Side-chain swaps in an antibody Fv against acylphosphatase

The target was an acylphosphatase from Bacillota: MKRYNMIFKGRVQGVGFRYKSYLLANELGLTGDVNNLYDGDVELNIQGDREKIDLFLEKLAMDRFIRIDDIEIKEKELINNEEKFKLS

The starting Fv, with its heavy (HC) and light (LC) chains each numbered sequentially, was: VH: QVQLQESGAGLVKPSETLSLTCGVAGGAFIVFSYSWIRQPPGKGLEWIGEINSRGSTNYNPSLKSRVTISVDTSKSQFSLKLSSVTAADTAVYYCARAPASPDGPSPLSYWGQGTLVTVSS VL: DIQMTQSPSILSASVGDRVTITCRASQSISDGLAWYQQKPGKAPTLVIYDASSLASGVPSRFSGTESGTEFTLTISSLQPDDFATYYCQQYYSYPLTFGQGTKLEIK

Predicted complex (target, then binder):
Amino acid sequence: MKRYNMIFKGRVQGVGFRYKSYLLANELGLTGDVNNLYDGDVELNIQGDREKIDLFLEKLAMDRFIRIDDIEIKEKELINNEEKFKLS
Amino acid sequence: QVQLQESGAGLVKPSETLSLTCGVAGGAFIVFSYSWIRQPPGKGLEWIGEINSRGSTNYNPSLKSRVTISVDTSKSQFSLKLSSVTAADTAVYYCARAPASPDGPSPLSYWGQGTLVTVSS
Amino acid sequence: DIQMTQSPSILSASVGDRVTITCRASQSISDGLAWYQQKPGKAPTLVIYDASSLASGVPSRFSGTESGTEFTLTISSLQPDDFATYYCQQYYSYPLTFGQGTKLEIK
Repeated sequence: MKRYNMIFKGRVQGVGFRYKSYLLANELGLTGDVNNLYDGDVELNIQGDREKIDLFLEKLAMDRFIRIDDIEIKEKELINNEEKFKLS
Repeated sequence: QVQLQESGAGLVKPSETLSLTCGVAGGAFIVFSYSWIRQPPGKGLEWIGEINSRGSTNYNPSLKSRVTISVDTSKSQFSLKLSSVTAADTAVYYCARAPASPDGPSPLSYWGQGTLVTVSS
Repeated sequence: DIQMTQSPSILSASVGDRVTITCRASQSISDGLAWYQQKPGKAPTLVIYDASSLASGVPSRFSGTESGTEFTLTISSLQPDDFATYYCQQYYSYPLTFGQGTKLEIK
């Protein structure tokens, strides 16, 4: 079990990033949330099995409309009682 | 910020294998593709090949019979082996990162500093 | 393989000049073209991608355009920091190929 805060840079707003993250994270049993930032970046908090988090990132990067130019990652402490990935 | 750094022997004897490693720090490793590029002294750039985090490779056909690129995701590293080297393989070798794309190759947005490899007796 | 032909090989210019470097693809590459800047002893850095999109942190005096198989890098008002060698690269299909380079020198 790992938790990360991620800032996605690139063509990540207006391309369905948040909704696709929501669907994919819940399919994989991951918890967290996703938000657009005013500078055009996307902030994502994600918690779960490390291998599932890696798979989430790989599948998200395969989307034809999303272009991830960089991801800033910080490991965070686990949160108890987070039951789903929320669309914010 | 993501940082790439090449490492390996700077001198290789003819007919031997050139071996380099690129370490990737300061960002995510797994959603990107990684390339090796070389530049002979005073000359232009030549793309050697790429690998993604799933281990899928594409090589320049001009080098394909001699090139192996591999990835170790647990160490956030990828490597180059170039066999049967000659003086023509003397160059600065760069590693670089690009987004992985289902639709083909992508531009190289981050580069290592480069390392000179000299092939000499 | 797709050949990328750059011109000129060497371009002499003064600070404040508008300069243009061209790159021609041997076949259609859509917008799959990047421009890189390289200073002596340093790695290349991405300037333009997708033929006309400015890379992060690159000054707005840089621009790229395309017409058919001909691609152009323009610097609208040359600064001292812009004297370097410039390479185009196609990433439309494998193998990735670079132009031969254009050295931009102070006049």

All structures and effects on binding described here came from computation, not from measurement.

The first variant paired HC R54K with LC Y49N and was predicted to bind about as well as the start, which remained the parent sequence. HC R54 in CDR-H2 had only grazed target E58 and M62, whereas the lysine formed a salt bridge with E58. Against that, LC N49 gave up most of the tyrosine's packing against target R67, and HC Y110 lost its hydrogen bond to target D70. Gain and losses may have cancelled.

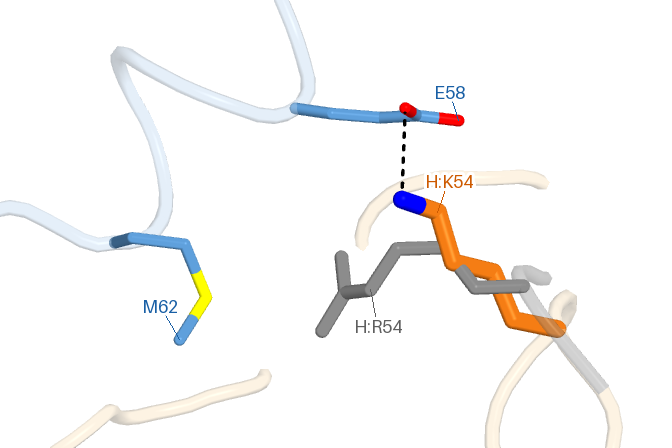
HC R54K is shown with the old side chain in gray, the new one in orange, and target E58 and M62 in blue. The close-ups each come from a single predicted structure, whose polar contacts are dashed; the description keeps to bonds found in a majority of the models.

HC R97Y with HC P102A, both in CDR-H3, came out behind in the prediction. HC R97 had made a salt bridge with target D70 and a hydrogen bond to the backbone of target D69, while HC P102 had rested against target M62. The variant had no reliable pose, but removing a positive charge beside two aspartates was a plausible cost.

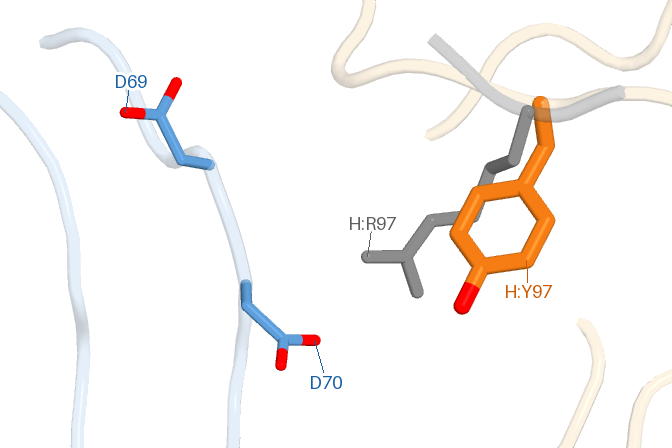
HC R97Y is overlaid on the parent's pose beside target D69 and D70.

Combining HC F32I and HC S53V was computed to be strongly unfavorable. HC F32 in CDR-H1 had lain against target I68, D70 and I71, and HC S53 had scarcely reached target E58. The new contacts were uncertain, though isoleucine probably could not cover that strand as the ring had.

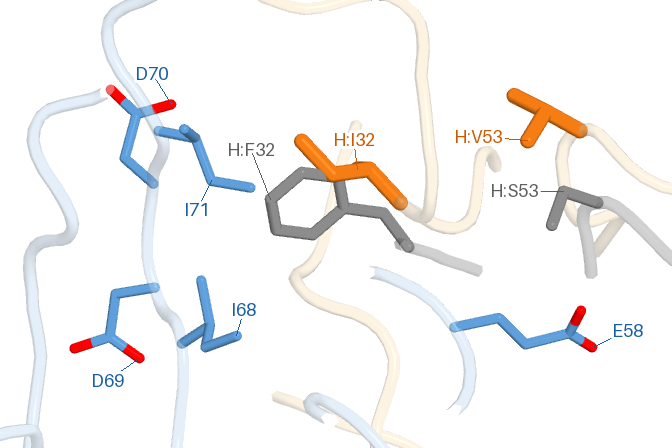
HC F32I and HC S53V appear with target E58 and I68 through I71.

With HC R97Y and LC D50T, the Fv was predicted to bind worse. The swaps removed the charges behind two salt bridges, from HC R97 to target D70 and from LC D50 to target R67. No dependable pose emerged. Both variants carrying HC Y97 had fallen behind, which suggested that the arginine mattered, although it was never replaced alone.

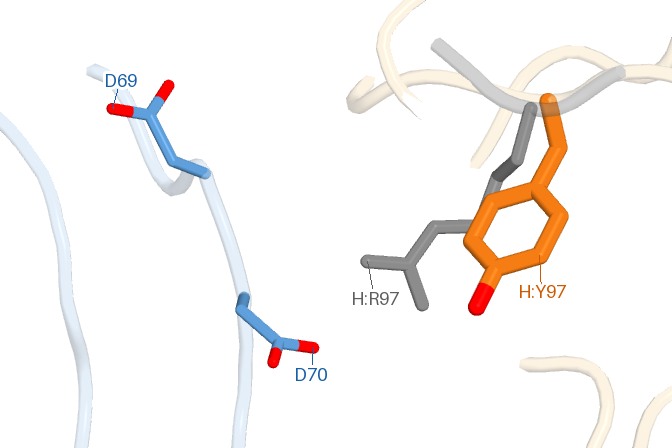
This variant's HC R97Y is superimposed on the parent's pose, with target D69 and D70.

The modelled interface deteriorated sharply with HC I30Y and HC V31Y. These CDR-H1 residues had sat against a target helix, HC I30 on its D54 and L57, and HC V31 on its L57, E58 and A61. Two tyrosines may have been too bulky there, but the variant could not be placed with confidence.

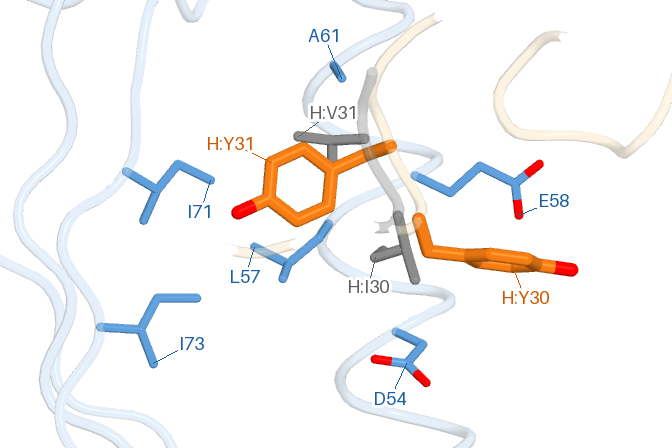
HC I30Y and HC V31Y are drawn with target D54, L57, E58, A61, I71 and I73.

HC I30F plus HC R54W was computed to be unfavorable. Aromatic rings replaced the isoleucine that had touched target D54 and L57 and the arginine near target E58. Extra bulk, or less positive charge beside an acidic helix, could have been responsible; there was no trustworthy pose to decide from.

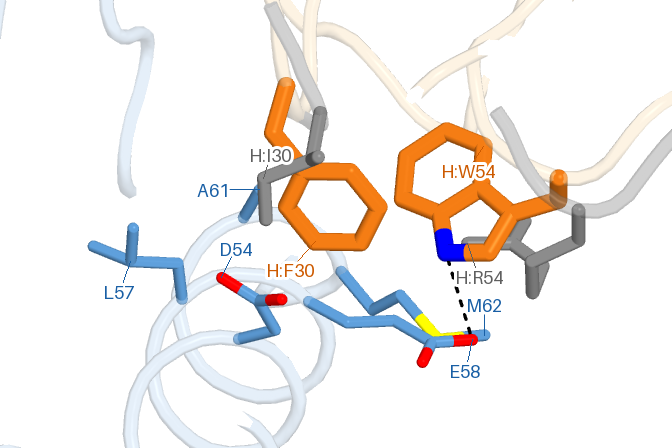
HC I30F and HC R54W are shown with target D54, L57, E58, A61 and M62.

The variant carrying HC V31F and HC R54G came out far behind in the prediction. Its binding geometry was unresolved. Phenylalanine might have crowded the valine's place against target L57, E58 and A61, while glycine might have loosened CDR-H2.

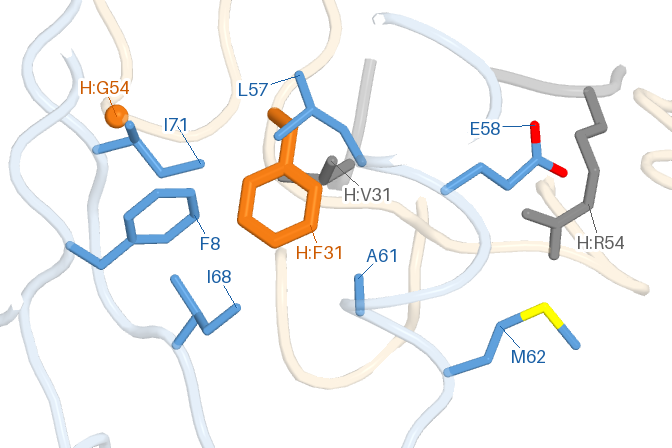
HC V31F and HC R54G appear with target residues including F8, L57, E58, A61 and M62.

HC A100K together with HC P102M was predicted to bind worse. In the parent, HC A100 had brushed target A61 and HC P102 had contacted target M62. The longer side chains had no reliable placement, so contacts could not explain the result.

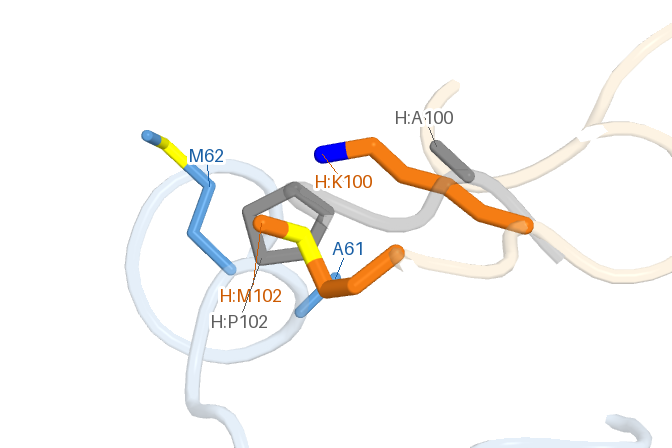
HC A100K and HC P102M are drawn beside target A61 and M62.

For HC V31L with HC R54L, the computed effect was strongly unfavorable. Again no convincing pose was found. Leucine kept the hydrophobic character that valine had offered target L57 and A61 but branches farther from the backbone, so shape may have mattered at HC 31. Losing the charge at HC 54 could also have contributed.

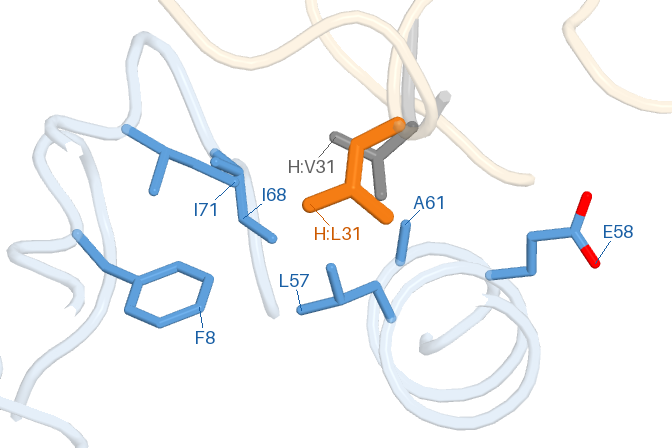
HC V31L is shown among target F8, L57, E58, A61, I68 and I71.

HC F32W and HC Y110H together came out behind in the prediction. Both original rings had pressed against target D70, with HC Y110 also hydrogen bonding to it. The new arrangement was uncertain, but aromatic character at both positions was apparently not enough.

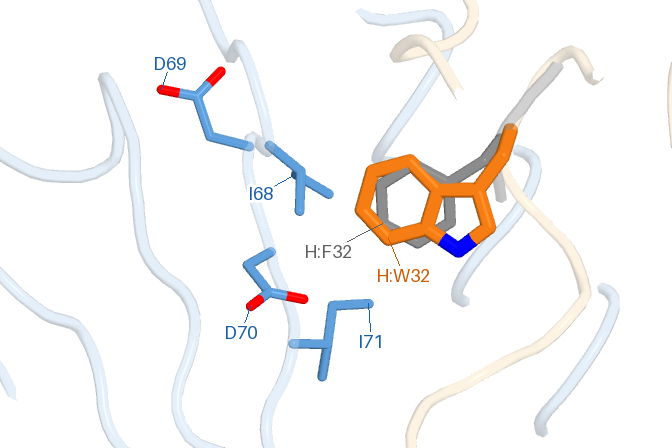
HC F32W appears with target I68, D69, D70 and I71.

With HC S101D and HC S109L, the Fv was predicted to bind far better, and this variant became the parent sequence. Neither CDR-H3 serine had held a steady contact. Now HC D101 lay against target R67, a suitable partner in charge, and HC L109 against target D69. HC V2 also gained packing against target D70, although HC Y110 lost its hydrogen bond there. Broader coverage of the strand probably explained the gain, which could not be assigned to either swap alone.

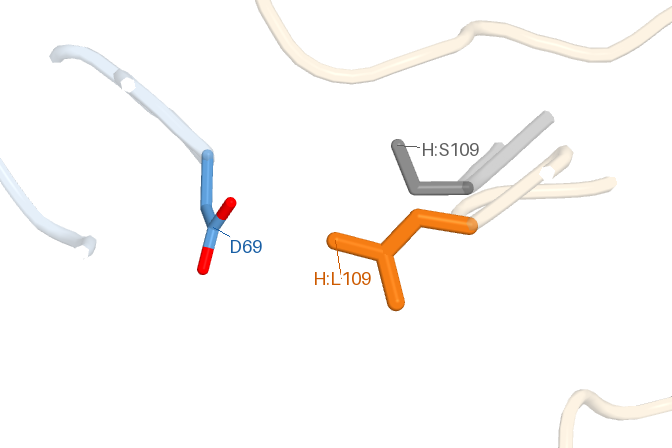
HC S109L is drawn next to target D69.

HC P99Q with HC P102Y fell far behind the new parent sequence in the prediction. HC Q99 kept the proline's contact with target R67 and added a hydrogen bond to target D69, while HC Y102 extended the packing from target M62 to D63 and R64. HC A100 also settled against target I68, and HC D101 and LC D50 gained salt bridges with target R67. These richer contacts did not explain the outcome; removing two prolines may have cost the loop its preferred shape.

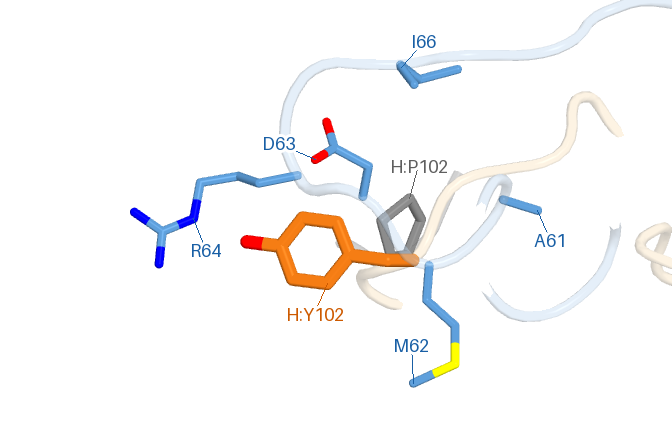
HC P102Y is shown with target A61, M62, D63, R64 and I66.

Pairing HC I30Q with HC P102Y made the modelled interface deteriorate greatly. HC I30 had contacted target D54 and L57, and HC P102 target M62, but the replacements could not be positioned reliably. Tyrosine at HC 102 had now featured in two large setbacks and may have suited the site poorly, though each time another swap accompanied it.

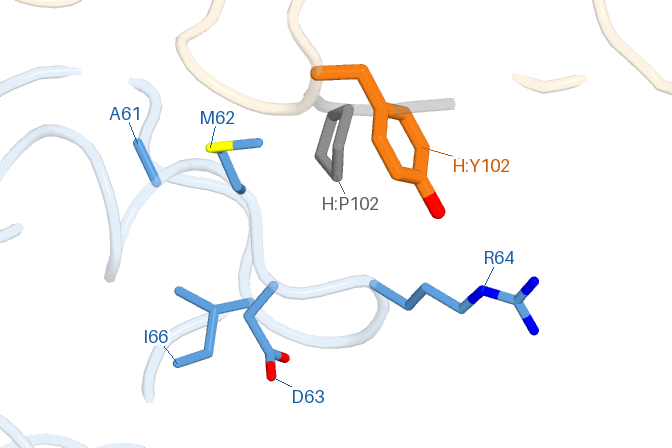
This variant's HC P102Y appears beside target A61 through R64 and I66.

HC V31I with HC P102K came out ahead in the prediction and was carried forward as the parent sequence. HC I31 kept the valine's contacts with target L57, E58 and A61 and also reached target I68. HC K102 traded packing against target M62 for hydrogen bonds to the backbone of target A61, D63 and I66, plausibly because carbonyls exposed at a helix end welcome an ammonium group. Elsewhere, HC V2 gained a backbone hydrogen bond to target D70, LC Y49 a hydrogen bond to target R67, and HC A100 packing against target I68. HC I30 lost touch with target L57, as did HC F32 with target I71. Either swap, or both, could have supplied the benefit.

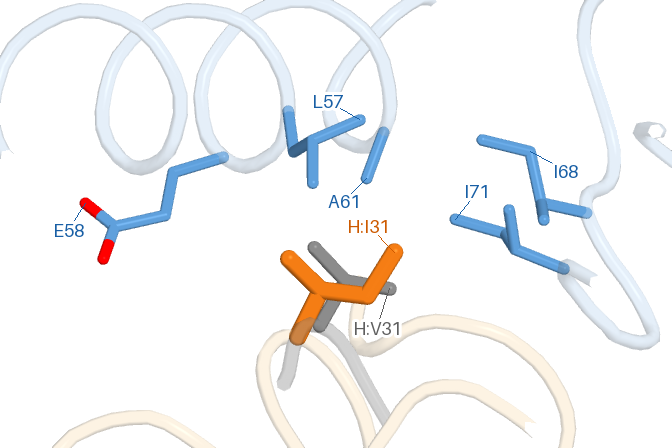
HC V31I is drawn with target L57, E58, A61, I68 and I71.

The combination of HC I31F and LC S53Q was computed to be unfavorable. The phenylalanine still touched target L57 and E58 but no longer A61 or I68, and LC 53 made no lasting contact before or after. HC I30 came away from target D54, while target D70 lost its hydrogen bond with HC V2 and its packing with HC Y110. The ring seemed to fit poorly between helix and strand.

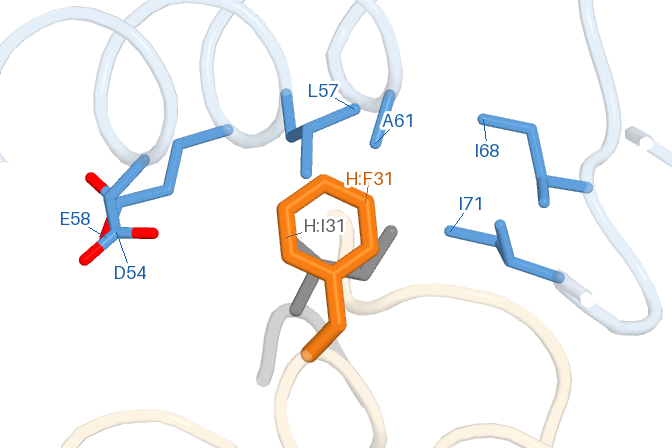
HC I31F is shown with target D54, L57, E58, A61, I68 and I71.

HC A100V with HC L109S was predicted to bind much worse. HC A100 had packed against target I68 and shared a backbone-to-backbone hydrogen bond with it, and HC L109 had covered target D69; neither replacement kept a stable contact. HC V2 also let go of target D70, and HC P99 of target R67. New packing of HC I30 against target L57 and HC I31 against target I71 apparently could not offset these losses along the strand.

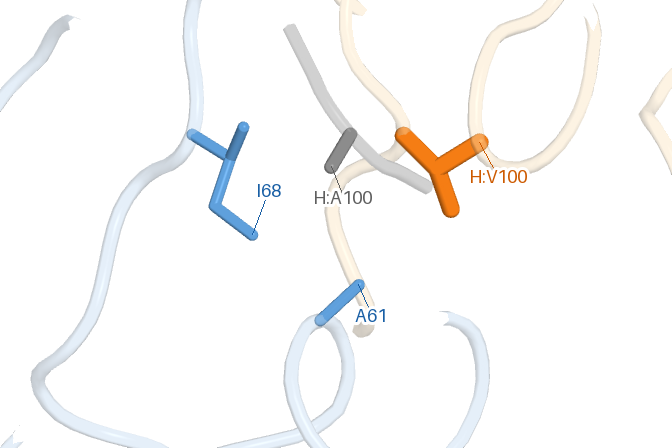
HC A100V appears with target A61 and I68.

The best design overall carried HC V31I, S101D, P102K and S109L, and was predicted to bind far better than the start, with a confidently modelled interface: VH: QVQLQESGAGLVKPSETLSLTCGVAGGAFIIFSYSWIRQPPGKGLEWIGEINSRGSTNYNPSLKSRVTISVDTSKSQFSLKLSSVTAADTAVYYCARAPADKDGPSPLLYWGQGTLVTVSS VL: DIQMTQSPSILSASVGDRVTITCRASQSISDGLAWYQQKPGKAPTLVIYDASSLASGVPSRFSGTESGTEFTLTISSLQPDDFATYYCQQYYSYPLTFGQGTKLEIK

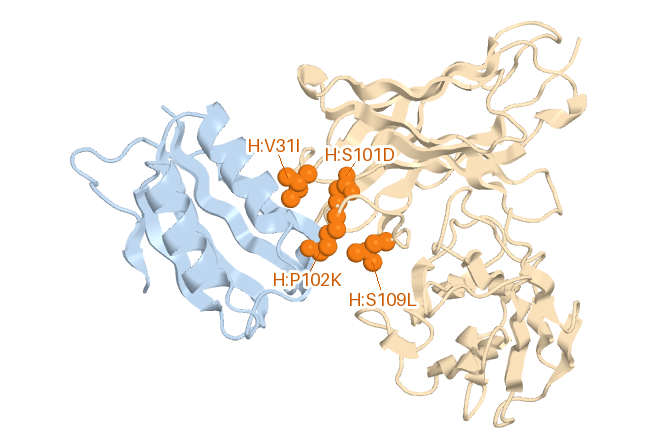
The whole final complex is shown with the target in pale blue, the binder in pale orange and the swapped side chains as orange spheres.

Taken together, the predictions favored a binder that followed the target strand from R67 to I73. Backbone hydrogen bonds joined the small HC A100 and HC A28 to target I68 and I71, respectively. The acidic target pair D69 and D70 was met by a positive charge at HC R97 and packing from HC V2, F32, L109 and Y110, while HC P99 and LC Y49 flanked target R67. Aspartate at HC 101 was favored in company with HC L109, although it held no steady contact in the final model. On the helix side, the preference was for beta-branched aliphatic residues at HC 30 and 31 and a lysine at HC 102 able to reach the target backbone.

The predictions went against variants with aromatics at HC 30, 31, 97 or 102, leucine at HC 31, larger residues at HC 100, or replacements for HC F32 or P99. Because every swap came with a partner, these preferences remained inferences, and added contacts alone did not ensure better predicted binding.